Client: A lone histidine, set between a glycine and a proline on a strand, marks the site on my target, a CopC domain-containing protein from an Actinomycetes bacterium.

The target reads: MKARGKIWFTLSVLIAFQLSINPASAHSRLVNSIPSSNQIVKSHIHSVTLNFNEKILVLENETPNKIQVIQISSGKSKSGKLTVAKSQVKLQFSNPLDKGKYQVKYRVVSEDGHPVQGSYFFSVK

The starting minibinder, 67 residues long, reads: DEDIIELLKRKTREAKEKGDEEKYELFRRLLAKARELKEMYERGEIPNSADSVPELYNILYRFVKQQ

In silico complex, binder last:
């Protein structure tokens, strides 16, 4: 009685087909930041910079884009000037940040119409 | 007093007629997004990353008018 391996060929084809149909995600997202998430920096920080994978939408008379930098010890937001250059959003502070832990909260809108929001932390020592 | 869907349909058509491929692709993607948001709103859903559908509509409307 001869065993035939026809079942093995069929299973191999199905597995290979399923592996080749996993499309990549195309959602707008934060790519990196300066300072980066959970970074501990030892120098005076005058700005935070957020880099996205898509161009960020800019309106002439108001901004739909928000970056909030919160000092954890006080719960106070640090004010600054927000600028957008293509896919980069920067918040420039009038004075360098004091030592401490900070939360960055962001909500931006990409030119694709995708809102992108999130938060992360960094520390100044 | 054009809503965002009608505005985007018109802008998409105008970009195609002018041969402006970059704006044609932009407005086509935005039209698809605006329709998706409309369906979410009609189902009572809220976008995960936006404050509300009306707010996002207003942002998109203002952006498209600038183009």
């Amino acid at each position: 009685m001869k065993a035939r391996g026809k079942i093995w060929f069929t299973l191999s084809v199905l597995i290979a087909f399923q592996l080749s149909i996993n499309p990549a995600s195309a959602h707008s997202r934060l790519v990196n930041s300066i300072p980066s998430s959970n970074q501990i920096v030892k120098s005076h920080i005058h700005s935070v910079t957020l880099n996205f994978n898509e161009k960020i939408l800019v309106l002439e008379n108001e901004t739909p884009n928000k970056i909030q930098v919160i000092q954890i010890s006080s719960g106070k937001s640090k004010s600054g000037k927000l600028t957008v250059a293509k896919s980069q959003v920067k918040l420039q502070f009038s004075n360098p940040l004091d030592k401490g832990k900070y939360q960055v909260k962001y909500r931006v809108v990409s030119e694709d119409g995708h809102p992108v929001q999130g938060s992360y932390f960094f520390s100044v020592k | 007093d054009e809503d965002i869907i009608e505005l985007l349909k018109r802008k998409t058509r105008e970009a195609k007629e002018k041969g402006d491929e970059e704006k044609y692709e932009l407005f086509r993607r935005l039209l698809a997004k605006a329709r998706e948001l409309k369906e979410m709103y009609e189902r009572g859903e809220i976008p995960n990353s936006a404050d509300s559908v009306p707010e996002l509509y207003n942002i998109l409307y203002r952006f498209v008018k600038q183009q």

Consultant: The structures and binding effects here all come from computer prediction, not laboratory measurement. Each design is built on, and compared with, the best so far, called the reference.

Client: The start has no reliable placement, so its loop residue Asp51 has no assignable contacts. Is Asp51Leu predicted to be enhancing, neutral or detrimental for affinity?

Consultant: Enhancing, in the prediction, and this design becomes the reference. Leu51 rests against the target's Arg107. Leucine probably suits the hydrocarbon stretch of that arginine's side chain.

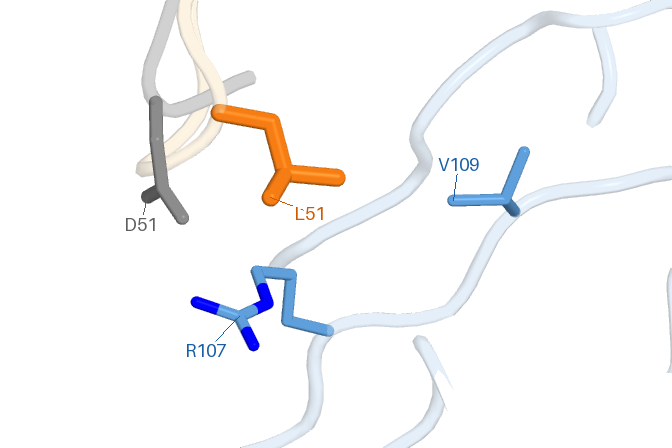
Asp51Leu near target Arg107 and Val109, with the old binder overlaid on the new pose, the old side chain gray, the new orange and target residues blue. Dashes in these pictures mark polar contacts in a single prediction; some don't hold up in repeat predictions, and the text doesn't count them.

Client: The binder's Gln66, in helix 3, hydrogen-bonds to the backbone of target Val58 and Glu60 and lies against Leu59 and Glu60. Does Gln66Ala lose or gain affinity?

Consultant: It loses much of its predicted affinity, and no dependable complex emerges. Alanine's methyl cannot form those hydrogen bonds, which likely fasten the helix to the target loop.

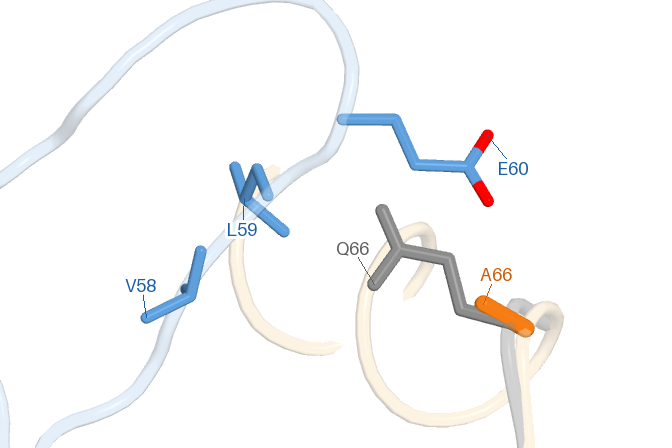
Gln66Ala overlaid on the earlier pose, with target Val58, Leu59 and Glu60.

Client: The binder's Leu51 touches target Arg107. I need a design at least as good as the reference. Does Leu51Gln clear that bar?

Consultant: No, it is predicted to fall far short, and its placement becomes uncertain. With glutamine and aspartate both trailing leucine, this position seems to prefer a nonpolar side chain.

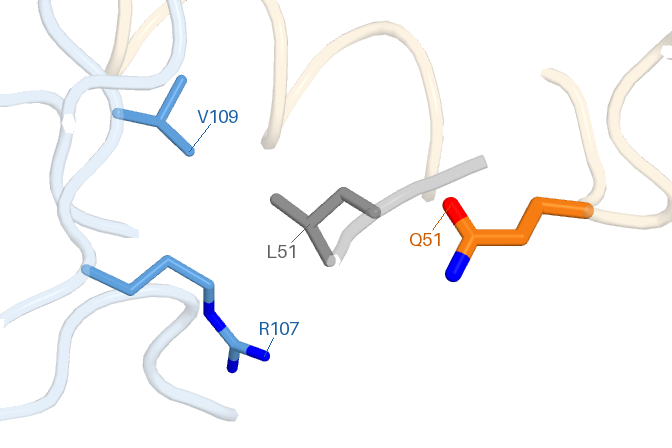
Leu51Gln overlaid on the earlier pose, with target Arg107 and Val109.

Client: Ile59, in the binder's helix 3, sits against target Leu57 and Pro64. Does Ile59Leu improve binding?

Consultant: No, modelled binding declines, with no trustworthy arrangement to inspect. Leucine is the same size but branches farther from the backbone, so this hydrophobic patch probably selects for shape.

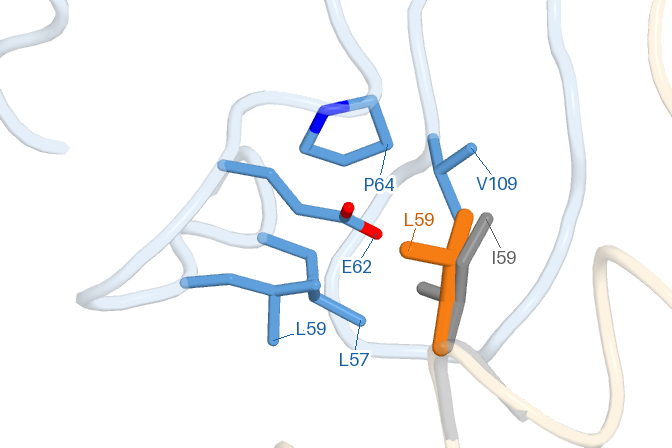
Ile59Leu overlaid on the earlier pose, with target Leu57, Leu59, Glu62, Pro64 and Val109.

Client: Does Ile59Val, at that same contact with target Leu57 and Pro64, outperform the reference?

Consultant: No, it is predicted to underperform by a wide margin, without a settled position. Valine keeps the branching but is a carbon smaller, suggesting that reach matters as well as shape.

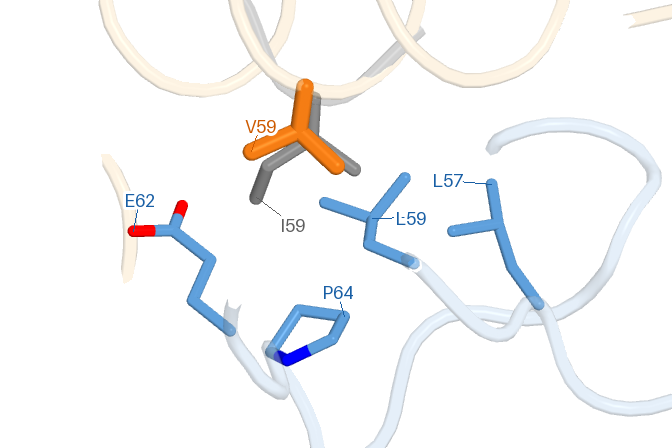
Ile59Val overlaid on the earlier pose, with target Leu57, Leu59, Glu62 and Pro64.

Client: The binder's Phe63, also in helix 3, presses on target Leu57 and Glu111. How would you classify Phe63Met?

Consultant: As strongly detrimental to computed affinity. The binder is no longer placed reliably. Methionine is hydrophobic too, but a flexible chain probably cannot replace a broad, rigid ring here.

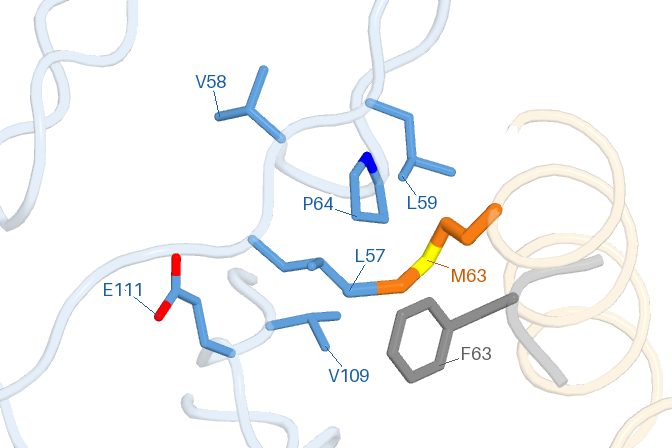
Phe63Met with target Leu57, Val58, Leu59, Pro64, Val109 and Glu111.

Client: In the binder's helix 2, Arg29 grazes target Asp112 and Leu30 rests against it. Does Arg29Lys + Leu30Ile gain or lose affinity?

Consultant: It loses heavily in the prediction, leaving no contacts to trust. Charge and hydrophobicity are preserved, so geometry is the likely cause, though the pair doesn't show which substitution is responsible.

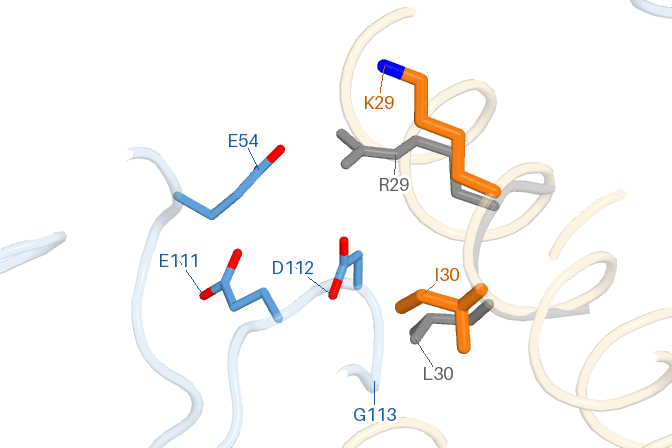
Arg29Lys + Leu30Ile overlaid on the earlier pose, with target Glu54, Glu111, Asp112 and Gly113.

Client: Arg62, in the binder's helix 3, lies along target Leu59 and forms a salt bridge with Glu62. Does Arg62Val at least match the reference?

Consultant: No, its expected binding falls far short, and its docking is unresolved. Valine is short and uncharged, so it presumably gives up the pairing with this acidic loop.

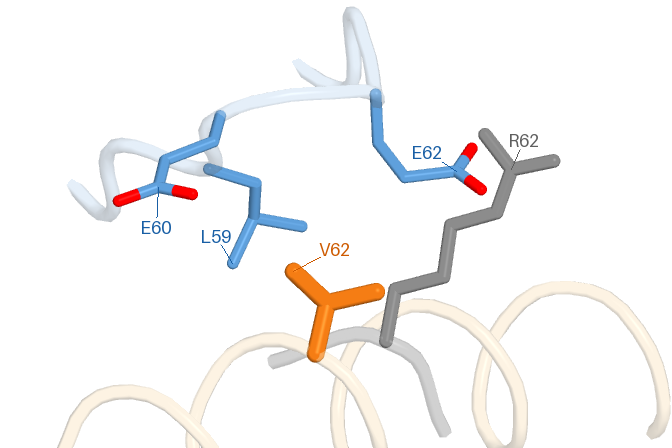
Arg62Val with target Leu59, Glu60 and Glu62.

Client: The binder's Leu30 contacts target Asp112. Is binding improved with Leu30Phe?

Consultant: No, predicted binding declines sharply, and no convincing complex forms. The ring may be too bulky for the space beside that target loop.

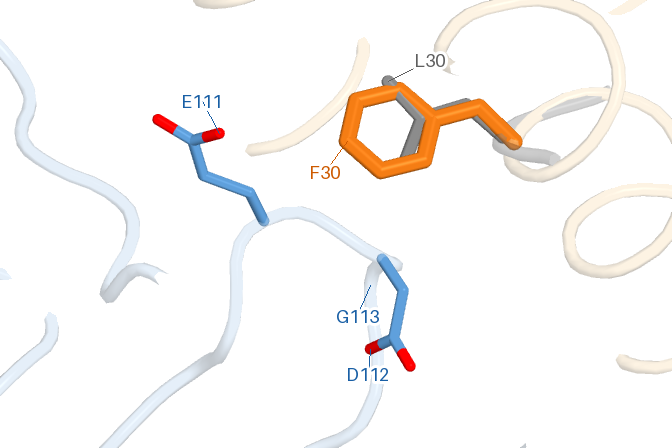
Leu30Phe overlaid on the earlier pose, with target Glu111, Asp112 and Gly113.

Client: The binder's Gln66 holds the backbone of target Val58 and Glu60. Does Gln66Arg outperform the reference?

Consultant: No, it underperforms badly in the modelling, with no clear placement despite the acidic residues nearby. Glutamine's amide can both donate and accept hydrogen bonds, which may be why neither arginine nor alanine replaces it.

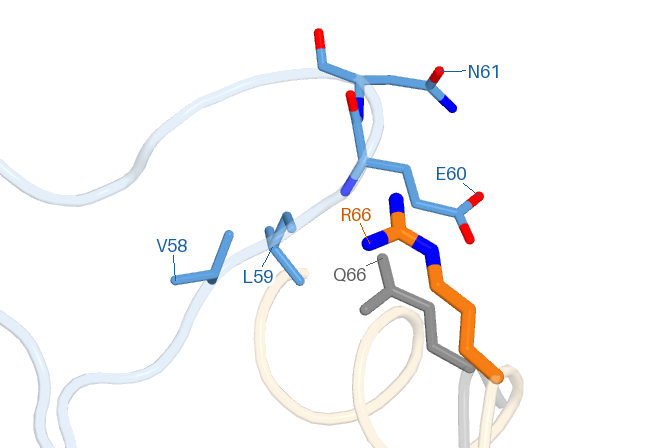
Gln66Arg overlaid on the earlier pose, with target Val58, Leu59, Glu60 and Asn61.

Client: Leu56, in the binder's helix 3, leans on target Pro115. Is Leu56Gln enhancing, neutral or detrimental?

Consultant: Strongly enhancing, by prediction, and it joins Leu51 in the reference. Gln56 still touches Pro115, but the binder shifts: its Leu26 now meets target Glu111, its Arg29 settles against Asp112, and its Phe63 reaches Leu59. The benefit may come from this wider fit, though the contacts don't explain why glutamine produces it.

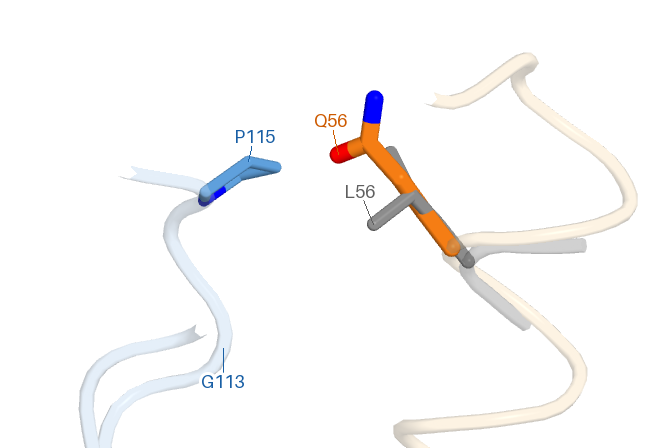
Leu56Gln with target Gly113 and Pro115, the old binder overlaid on the new pose.

Client: The binder's Phe63 now touches target Leu57, Leu59 and Glu111. Does Phe63His lose or gain affinity?

Consultant: It loses a great deal of computed affinity. His63 keeps Leu57 and Glu111 and hydrogen-bonds to the latter's backbone, but leaves Leu59. The binder moves, losing its Glu22 salt bridge to target Lys55, its Ile59 contact with Leu57 and its Gln66 packing against Glu60. A smaller, more polar ring probably covers these leucines poorly.

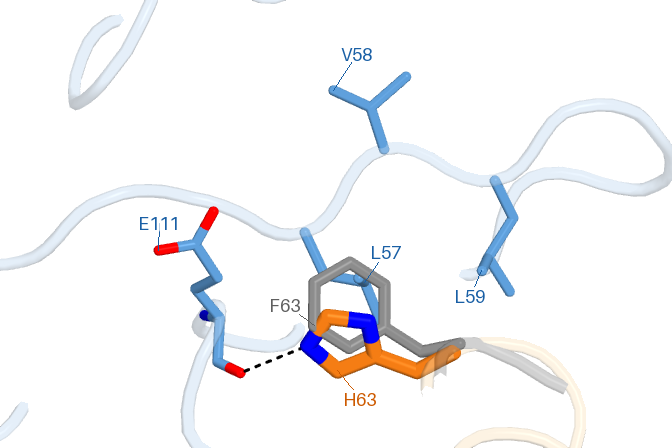
Phe63His with target Leu57, Val58, Leu59 and Glu111.

Client: Lys33, in the binder's helix 2, lies against target Gly113 and His114. Is Lys33Arg at least as good as the reference?

Consultant: Yes, it is predicted to surpass it, and is carried forward. Arg33 keeps those contacts and hydrogen-bonds to His114 and the Gly113 backbone, while the binder's Glu36 also bonds to His114. Arginine's extra hydrogen-bond donors plausibly help.

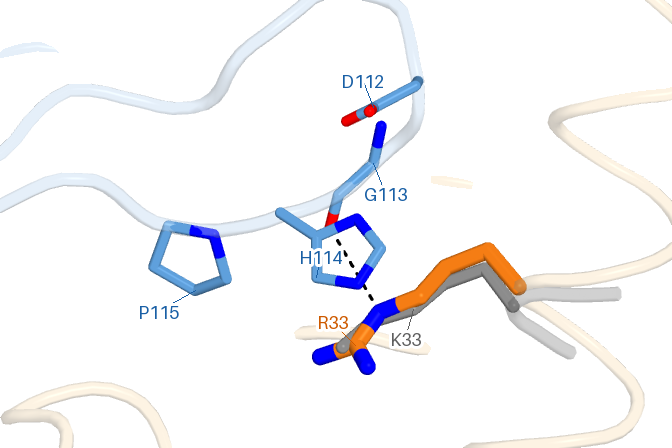
Lys33Arg with target Asp112, Gly113, His114 and Pro115.

Client: Arg33Tyr + Glu36His replaces both of those partners of target His114. Does binding improve?

Consultant: No, modelled binding declines steeply. Neither new residue keeps a steady hold on the target, and the binder shifts, parting its Leu26 from target Glu111 and its Leu60 from Gly113. Losing the grip around His114 is a likely cause, but the substitutions can't be judged separately.

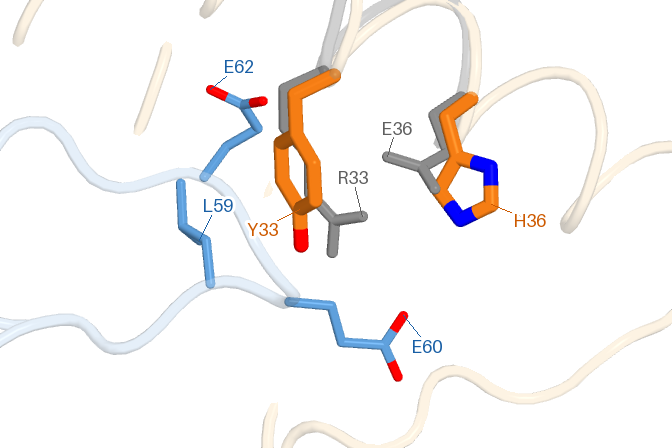
Arg33Tyr + Glu36His with target Leu59, Glu60 and Glu62, the old binder overlaid on the new pose.

Client: The binder's Arg62 touches target Leu59 and Glu62, forming a salt bridge with the latter. Does Arg62Lys outperform the reference?

Consultant: No, they are predicted to perform alike, so Arg62 stays. Lysine preserves the packing and the salt bridge. Set beside valine, this suggests that a long, positive side chain is what counts.

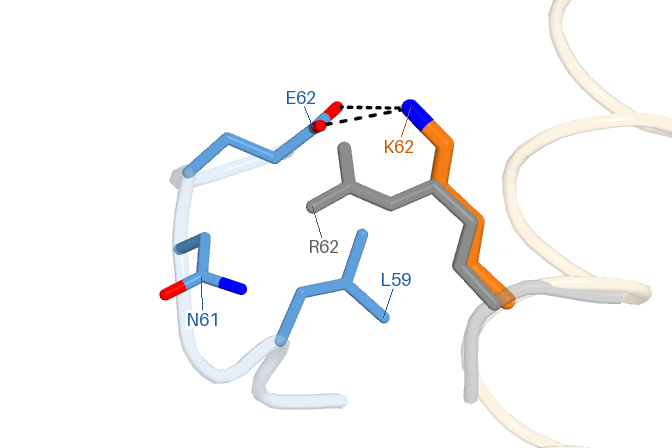
Arg62Lys with target Leu59, Asn61 and Glu62.

Client: The binder's loop residue Ala50 hydrogen-bonds through its backbone to target Gln117, and its Leu60, in helix 3, rests on Gly113. How would you classify Ala50Gly + Leu60Ile?

Consultant: As enhancing for predicted affinity, and both enter the reference. Gly50 only brushes target Arg107 and Gln117, the binder's Asn48 backbone now bonds to Gln117, and Ile60 stays on Gly113. The binder's Arg33 loses its hydrogen bonds to Gly113 and His114, so those appear dispensable here. Glycine may let the loop resettle, or isoleucine may fit better, but neither can be credited alone.

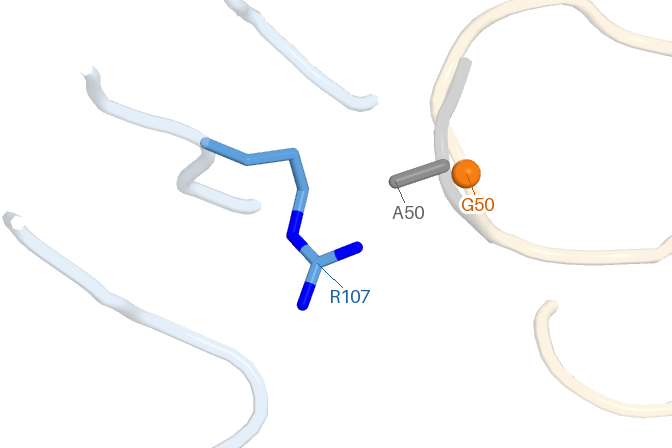
Ala50Gly with target Arg107, the old binder overlaid on the new pose.

Client: The binder's Asn48 has that backbone bond to target Gln117, and its Phe63 currently touches Leu57 and Glu111. Does Asn48Lys + Phe63Tyr gain or lose affinity?

Consultant: Neither, by prediction, so the reference stands. Lys48 keeps the backbone bond, while Tyr63 contacts target Leu57, Leu59 and Glu111 and hydrogen-bonds to Glu111. The backbone contact and large ring both survive, which may explain the tie, although opposing effects could also cancel.

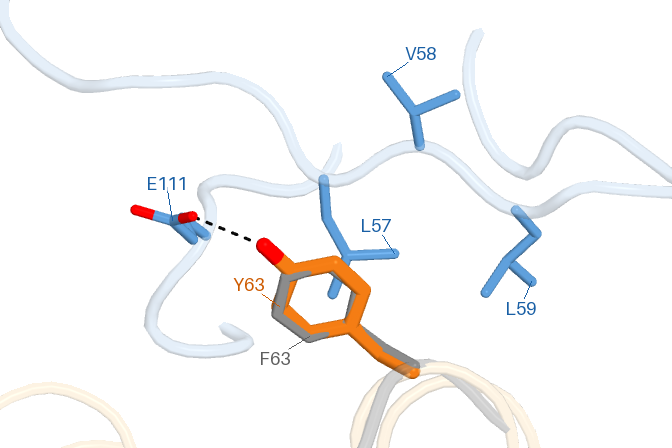
Phe63Tyr with target Leu57, Val58, Leu59 and Glu111.

Client: Gly44, in a binder loop, has no consistent contact with the target. Does Gly44Phe meet the bar set by the reference?

Consultant: No, its expected binding falls short. Phe44 finds no steady partner either, though the binder's Arg33 regains its bond to the target's Gly113 backbone. The contacts don't explain the decline; the loop may need glycine's backbone freedom.

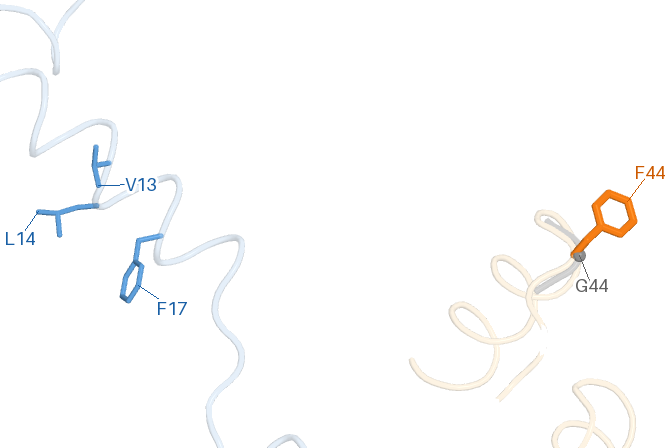
Gly44Phe with target Val13, Leu14 and Phe17.

Client: Which design ranks best overall?

Consultant: The one carrying Lys33Arg + Ala50Gly + Asp51Leu + Leu56Gln + Leu60Ile. Its predicted binding is far better than the start's, and its interface is modelled with confidence.

Its sequence is: DEDIIELLKRKTREAKEKGDEEKYELFRRLLARARELKEMYERGEIPNSGLSVPEQYNIIYRFVKQQ

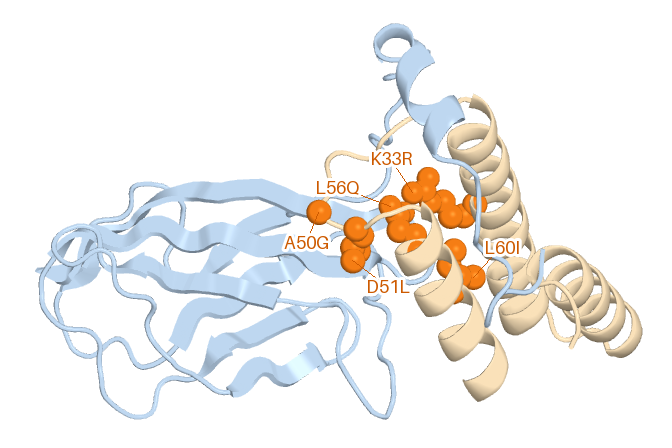
The whole final complex, with the target pale blue, the binder pale orange and side chains that differ from the start as orange spheres.

Client: What does this target want from a binder?

Consultant: On the binder's helix 3, the predictions favor closely matched shapes: isoleucine at 59 against target Leu57, Pro64 and Val109, and a large aromatic ring at 63 against Leu57 and Glu111. They also favor arginine or lysine at 62 for target Glu62, glutamine at 66 for the Val58 and Glu60 backbone, and glutamine over leucine at 56, beside Pro115.

In the binder's loop, they favor leucine at 51 against target Arg107. Glycine at 50 and isoleucine at 60 are supported only as a pair. On helix 2, the preferred design has Arg33 and Glu36 at target His114, Leu30 on Asp112, and salt bridges from Arg29 to Glu54 and Asp112 and from Glu22 to Lys55.

The predictions disfavor aspartate or glutamine at binder position 51, leucine or valine at 59, valine at 62, methionine or histidine at 63, alanine or arginine at 66, and phenylalanine at 30 or 44, along with Arg29Lys + Leu30Ile and Arg33Tyr + Glu36His. A conservative substitution can be costly here, and an added hydrogen bond does not by itself mean better predicted binding.